# A minibinder against a glycosyl hydrolase family 13 protein

The surface this binder covered offered a strand to pair with, a largely hydrophobic helix face and an adjoining stretch of loops. It belonged to a glycosyl hydrolase family 13 catalytic domain-containing protein from Actinomycetota. Every structure and binding effect here was computed, not measured.

The target sequence: MADFGYDVSDYCDVDPIFGTLEDFDCLVAEVHRLGMRLLIDLVPNHSSSEHEWFVDSRSSMDSDKRGFYHWRDPSQNGGPPNNWVSHFGGSAWTFDELTEQYYLHLFLPEQPDLNWNNPNVVKEFDNILKFWLARDVDGFRIDVAQGLVKICLWLTIRLGSLS

The starting binder, 93 residues long: MYYFKRSNENIEVEAYEDEDGSPVYLTFLLSNGLPIVIYASPSITKRFYKAFGKDIVKNGRPYISLADITKILQKIFKKKGYDPSSSSKKRKR

Structure prediction before any mutation:
């Protein structure tokens, strides 16, 4: 499977349009030489629906990544599991015809919510933080959406007083 | 947060303001959804924005690369004379 760490995740790379990780390292060094600081801005509430984790998660109910997201069976009437509403209107649940379950997205359907009760999600984000810190970034700005106090607390403890 | 597009709307440069309305830092949105944030003085932030806009108009580029960001920063500091002490004053710590 592509998650054996041979490919850098979407969170641990730069799009080729912007350059390479070498170009990123050069930018960090120059920012520091000029007396400035560089942060990475994280949004840990959700991933892209095109991220390898979600593509894998959606491929089968038996996927190792199924628990990275919130999947629920339809209600008795075939509709969403509950009446939660997306921040953009409409249900916060979208039906996936391949596995016949709904997945949660408090934002756009292309932004499935990550399951932070899953310790493997916590582990993956810990690895993401370590990756960027090893490249001399000065820290992270973490956008914790409403109701994500747990994520903010966990990341703050992990980062300590680094910044 | 705003996601990056490939068209002429592909890169959004954001400047957050301090208490007197001056920009405090630059945000560059990468297509992987992880923005880069550079803490810079209001003077440097305004000069970056002016230089970035000129580069788009002059070259017609729909994107700014990491190397271009580096070059613009180098240009700003080369012309002005470097003074990192003025940018180290307390702003949002």
């Amino acid at each position: 499977m592509a998650d054996f760490g041979y490919d850098v995740s979407d969170y641990c790379d730069v799009d080729p349009i912007f350059g390479t990780l070498e170009d990123f390292d050069c930018l960090v060094a120059e920012v520091h030489r000029l007396g400035m600081r560089l942060l990475i801005d994280l949004v840990p509430n959700h991933s892209s629906s095109e991220h390898e984790w979600f593509v894998d998660s959606r491929s089968s109910m038996d996927s190792d990544k199924r628990g990275f997201y919130h999947w629920r069976d339809p209600s008795q009437n075939g509709g969403p599991p509950n009446n939660w509403v997306s921040h953009f209107g409409g249900s916060a649940w979208t039906f996936d015809e391949l596995t016949e379950q709904y997945y949660l997205h408090l934002f756009l359907p292309e932004q499935p919510d990550l399951n932070w009760n899953n310790p493997n999600v916590v582990k993956e984000f810990d690895n993401i933080l370590k990756f960027w810190l090893a490249r001399d970034v000065d820290g992270f700005r973490i956008d914790v959406a409403q109701g994500l106090v747990k994520i903010c607390l966990w990341l703050t403890i992990r980062l300590g007083s680094l910044s | 947060m705003y996601y990056f597009k490939r068209s002429n709307e592909n890169i959004e440069v954001e400047a957050y303001e301090d208490e007197d309305g001056s920009p405090v830092y630059l945000t560059f949105l990468l297509s992987n959804g992880l923005p880069i944030v550079i803490y810079a003085s209001p003077s440097i932030t305004k000069r970056f924005y002016k230089a970035f806009g000129k580069d788009i108009v002059k070259n017609g580029r729909p994107y700014i690369s990491l190397a271009d960001i580096t070059k613009i920063l180098q240009k700003i500091f080369k012309k002005k004379g470097y003074d990192p002490s003025s940018s180290s004053k307390k702003r949002k710590r």

At the outset, the binder's fourth strand and the loop before it made backbone hydrogen bonds with target R37, L39 and D41. Its second helix ran from target F18 across to M36. Each candidate was built on, and compared with, the best design so far, which I'll call the baseline.

## The rim and the target's loops

Candidate F4E+Y82F+R93L gave predicted affinity parity. Binder positions 4 and 82 had no lasting contact before or after, while R93L removed a positive charge near target R37. The pose shifted and binder T27 gained a hydrogen bond to target R141, but these favorable-looking changes brought no net benefit, and the baseline stood.

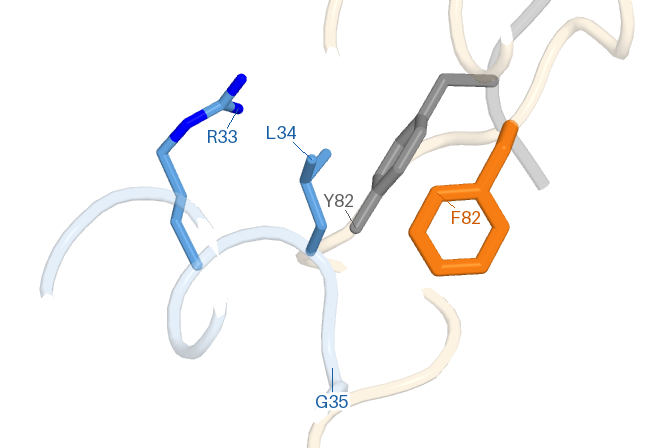
Y82F near target R33 and L34, with the old side chain gray, the new one orange and target residues blue. These views use one predicted model apiece and draw its polar contacts as dashes; the description keeps to bonds found in a majority of the models.

S31K was flagged as making little difference to predicted affinity. Serine had rested against target D15, whereas lysine lay against target F18. The binder moved and its Q74 lost a hydrogen bond to target E30, so gains and losses may have cancelled. Serine stayed.

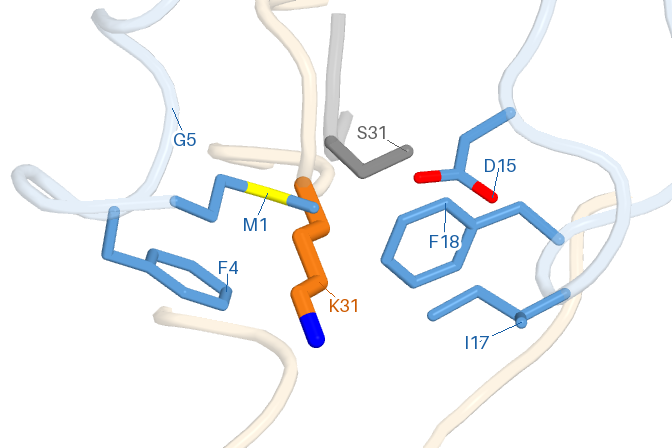
S31K among target M1, F4, D15 and F18.

## The binder's second helix and its surroundings

For T27Y+Y63V+T70H, the model expected binding to fall. Binder T27 had grazed target R141, Y63 had leaned on target I17, and T70 in the second helix had met target E30. The candidate could not be placed reliably, so I couldn't single out a cause. It was dropped.

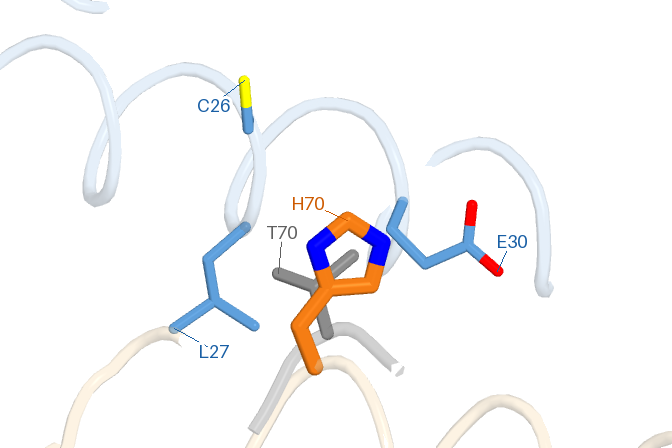
T70H beside target C26, L27 and E30.

My reading of the prediction was that Y16R+L73V+Y82K weakened binding. Binder Y16 had skimmed target R141, L73 had sat against target M36, and Y82 had lacked a stable partner. A shorter valine might not have reached that methionine, but with three edits and no trustworthy pose, this remained conjecture. None was kept.

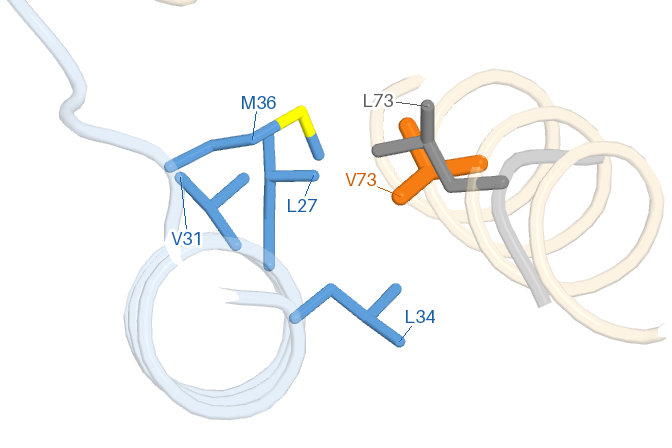
L73V facing target L27, V31, L34 and M36.

## The paired strand and the loop before it

Candidate G33Q brought a gain in predicted affinity. Glycine in this binder loop had made no persistent contact; glutamine, in a shifted pose, brushed target D13, V14, D15 and F18. Such light contacts explained little, though replacing a flexible glycine may also have steadied the loop. G33Q entered the baseline.

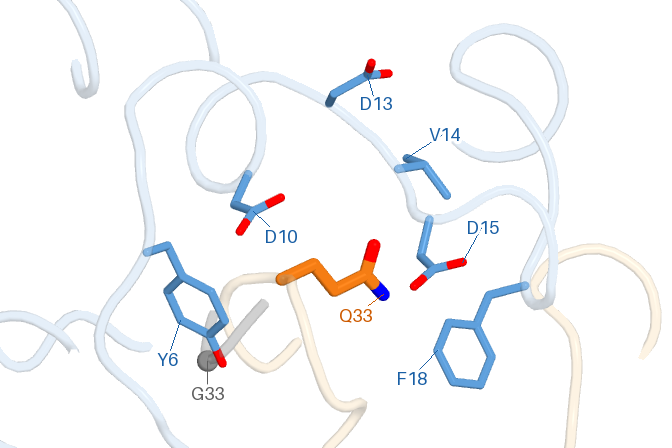
G33Q near target D13, V14, D15 and F18, with the old binder laid onto the new pose.

Y39E was flagged for a predicted rise in affinity. Tyrosine, on the binder's fourth strand, had made a backbone hydrogen bond with target R37 and rested on target L39. Glutamate preserved both, lay along the arginine and formed a salt bridge with it, which plausibly explained the gain. The pose also shifted, bringing binder V37 against target R141. Y39E was carried forward.

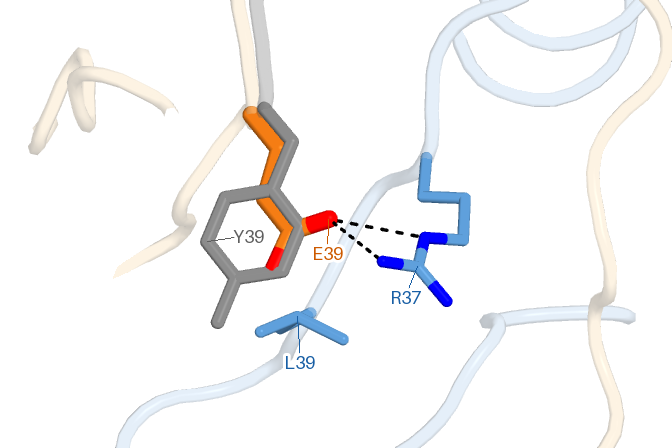
Y39E opposite target R37 and L39.

For I36L+E39D+K92F, the model expected binding to fall sharply. Leucine at binder position 36 still touched target F24 but lost target L38. Aspartate retained the backbone bond and salt bridge with target R37, yet no longer nestled against target R37 and L39. Binder position 92 stayed free, and Q33 gained contact with target V14. I suspected poorer packing along the strand, though neither strand edit was tested alone. The baseline held.

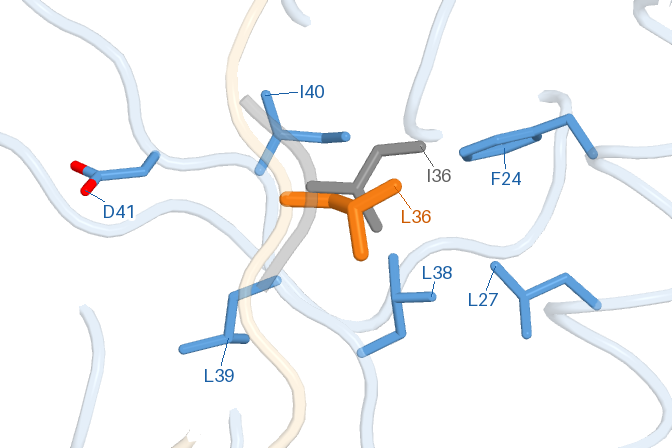
I36L among target F24, L27, L38 and I40.

My reading for E39R was weaker predicted binding. The backbone bond to target R37 survived, but the side-chain packing disappeared and the salt bridge gave way to neighboring positive charges. Repulsion probably contributed, and glutamate stayed.

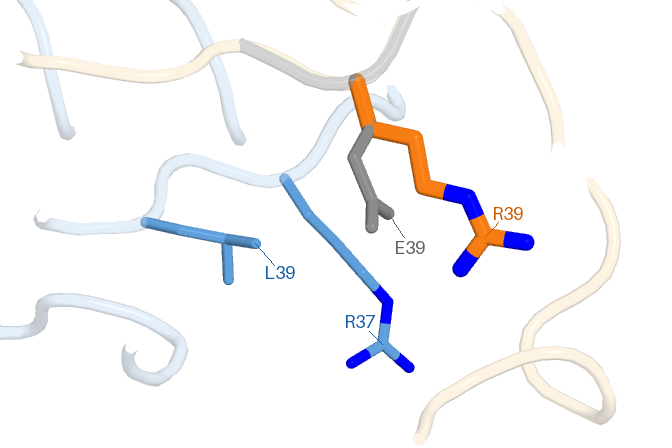
E39R opposite target R37 and L39.

## Hydrophobic patches and their edges

Candidate L34M+F77R+S88E showed a loss of predicted affinity. Methionine in the binder loop kept leucine's contacts with target Y11, I40 and L42 and added W132. Binder F77 had covered target L34 and M36, whereas arginine held neither, and binder L73 switched from target M36 to target L34. Position 88 of the binder stayed unengaged. Uncovering the hydrophobic patch seemed the likeliest cause, though it wasn't isolated. All three edits were discarded.

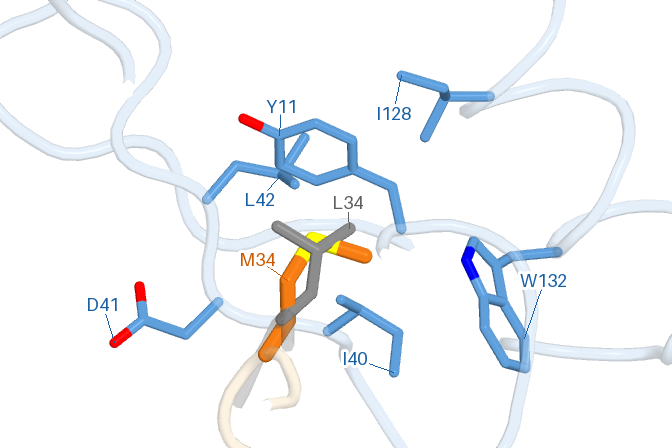
Binder L34M among target Y11, I40, L42 and W132.

Y82E was flagged as roughly neutral for predicted affinity. In this baseline, the loop tyrosine lay against target L34. Glutamate gave that up, while binder S31 picked up target M1. The tyrosine's contact looked dispensable, but the edit wasn't adopted.

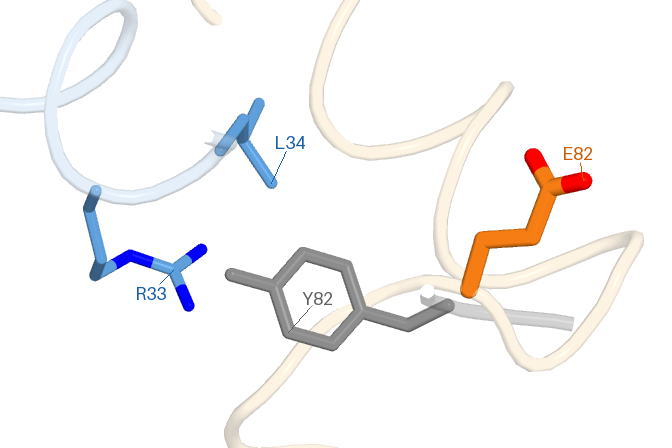
Y82E beside target R33 and L34.

For V37I, the model expected binding to hold. Isoleucine retained the backbone bond to target L39 and the contacts with target D41 and R141, but stopped packing against L39. As the pose moved, binder F4 reached target I142, L155 and L159. Meanwhile binder L30 left target F18, I36 left target F24, and Q33 lost a hydrogen bond to the backbone of target D15. It looked like an even trade, and valine remained.

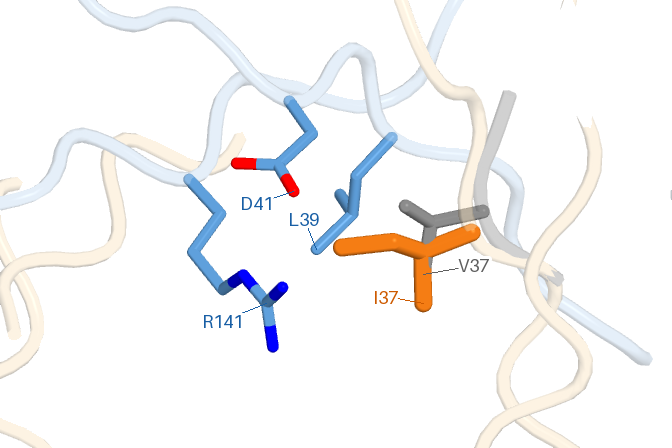
V37I next to target L39, D41 and R141.

I read the prediction for I44V as leaving binding about unchanged. In the binder's first helix, both side chains only grazed target M36, so trimming one presumably cost little. Binder L34 gained contact with target W132, but the baseline stayed.

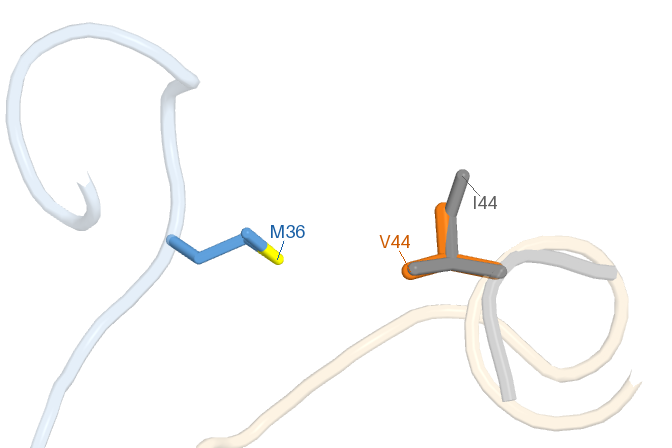
I44V near target M36.

## The binder's tail

Candidate K92A came out level in predicted affinity. Neither lysine nor alanine engaged the target consistently, which suggested that this tail charge mattered little. The edit was set aside.

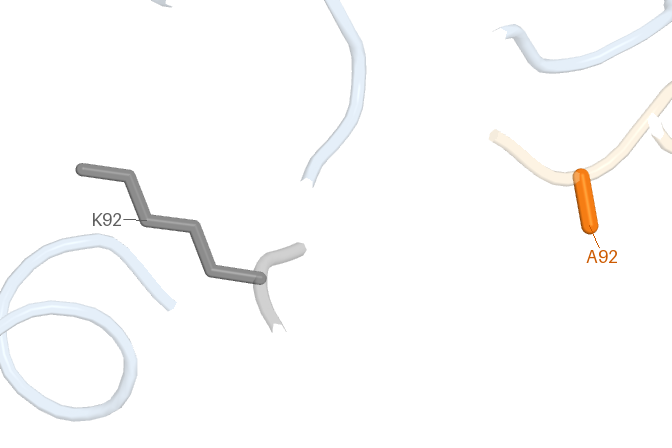
K92A, with the old binder laid onto the new pose and no target residue close enough to draw.

K90R was flagged as changing little in modelled affinity. It exchanged one positive side chain for another, neither with a lasting partner. Binder S31 met target M1, to no evident benefit, and lysine was retained.

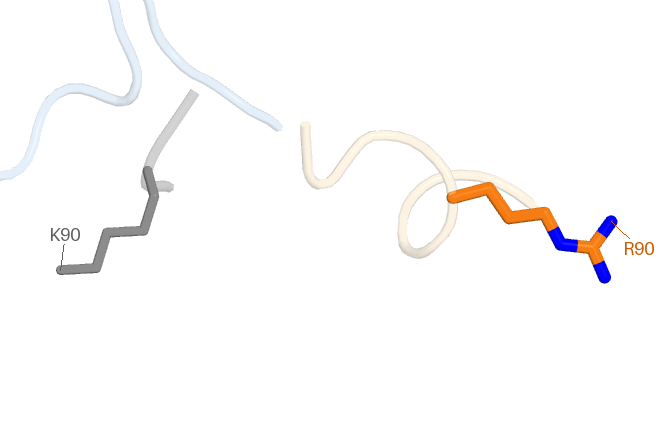
K90R, with the old binder overlaid on the new pose and no target residue near enough to show.

## Around the target's F18

For L66E, the model expected binding to drop steeply. Leucine, in the binder's second helix, had settled against target V14, F18, D23 and F24, with a backbone hydrogen bond to F18. The candidate had no dependable pose. I inferred that a negative charge was costly in this mostly hydrophobic pocket, particularly beside an aspartate. Leucine stayed.

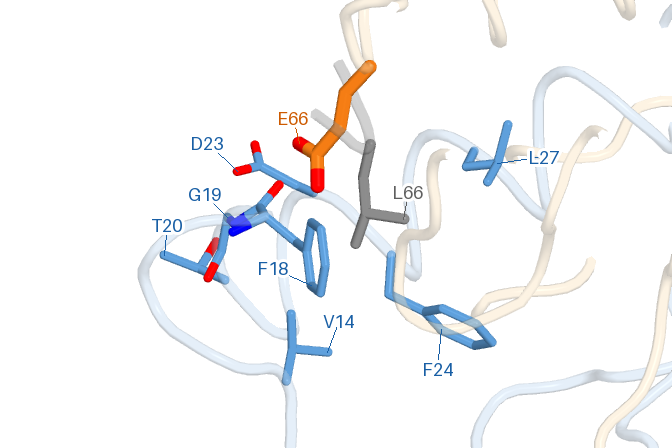
L66E among target V14, F18, D23 and F24, with the candidate laid onto the earlier design's pose.

My reading of the prediction was that R6W+L30F+R91A strengthened binding. Binder positions 6 and 91 had no stable contact in either form. On the third strand, phenylalanine kept leucine's contact with target F18 and added a backbone hydrogen bond with target G5, while binder Q33 settled against target V14. The ring may have seated the strand better, but no candidate separated the edits. All three joined the baseline.

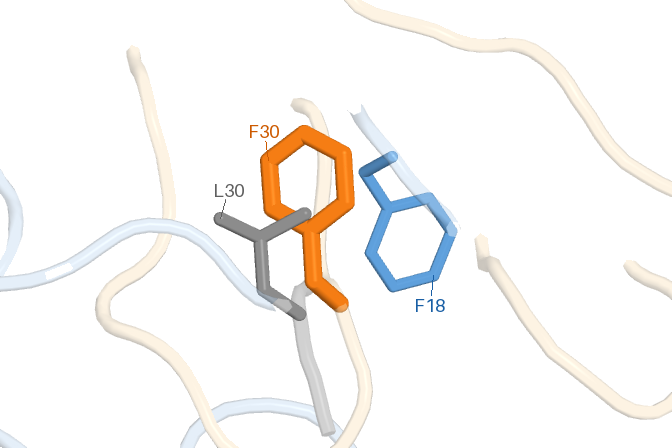
L30F against target F18.

## The whole interface

The best design carried R6W+L30F+G33Q+Y39E+R91A. It was predicted to bind far better than the start, and its interface was modelled with confidence.

Its sequence: MYYFKWSNENIEVEAYEDEDGSPVYLTFLFSNQLPIVIEASPSITKRFYKAFGKDIVKNGRPYISLADITKILQKIFKKKGYDPSSSSKKAKR

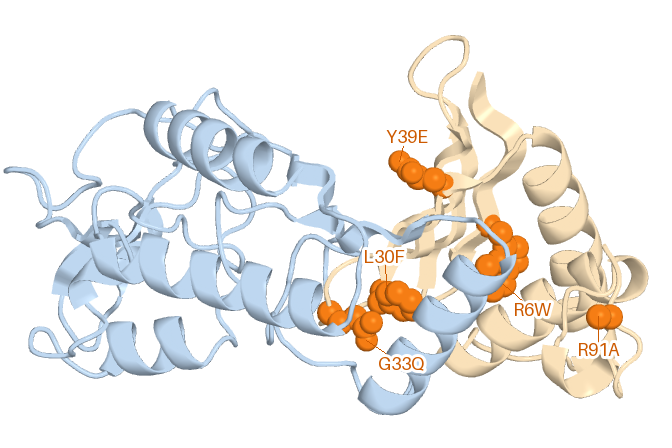
The final complex, with the target pale blue, the binder pale orange and side chains that differ from the start as orange spheres.

So what did this target want? The predictions favored backbone pairing through binder positions 35, 37 and 39, supported by hydrophobic side chains at 34, 36 and 38. At 39 they preferred glutamate, which could both pack against target R37 and complement its charge. Toward the target's loops they favored glutamine over glycine at binder position 33 and, less certainly, phenylalanine at 30. On the binder's second helix they favored leucine at 66 and, judging only from combined edits, large hydrophobic residues at 73 and 77.

The predictions argued against a negative charge at binder position 66 or a positive one at 39, and more tentatively against thinning the packing along the strand or helix. Single edits at binder positions 44, 82, 90 and 92, on the fringe of the interface or beyond it, made little predicted difference.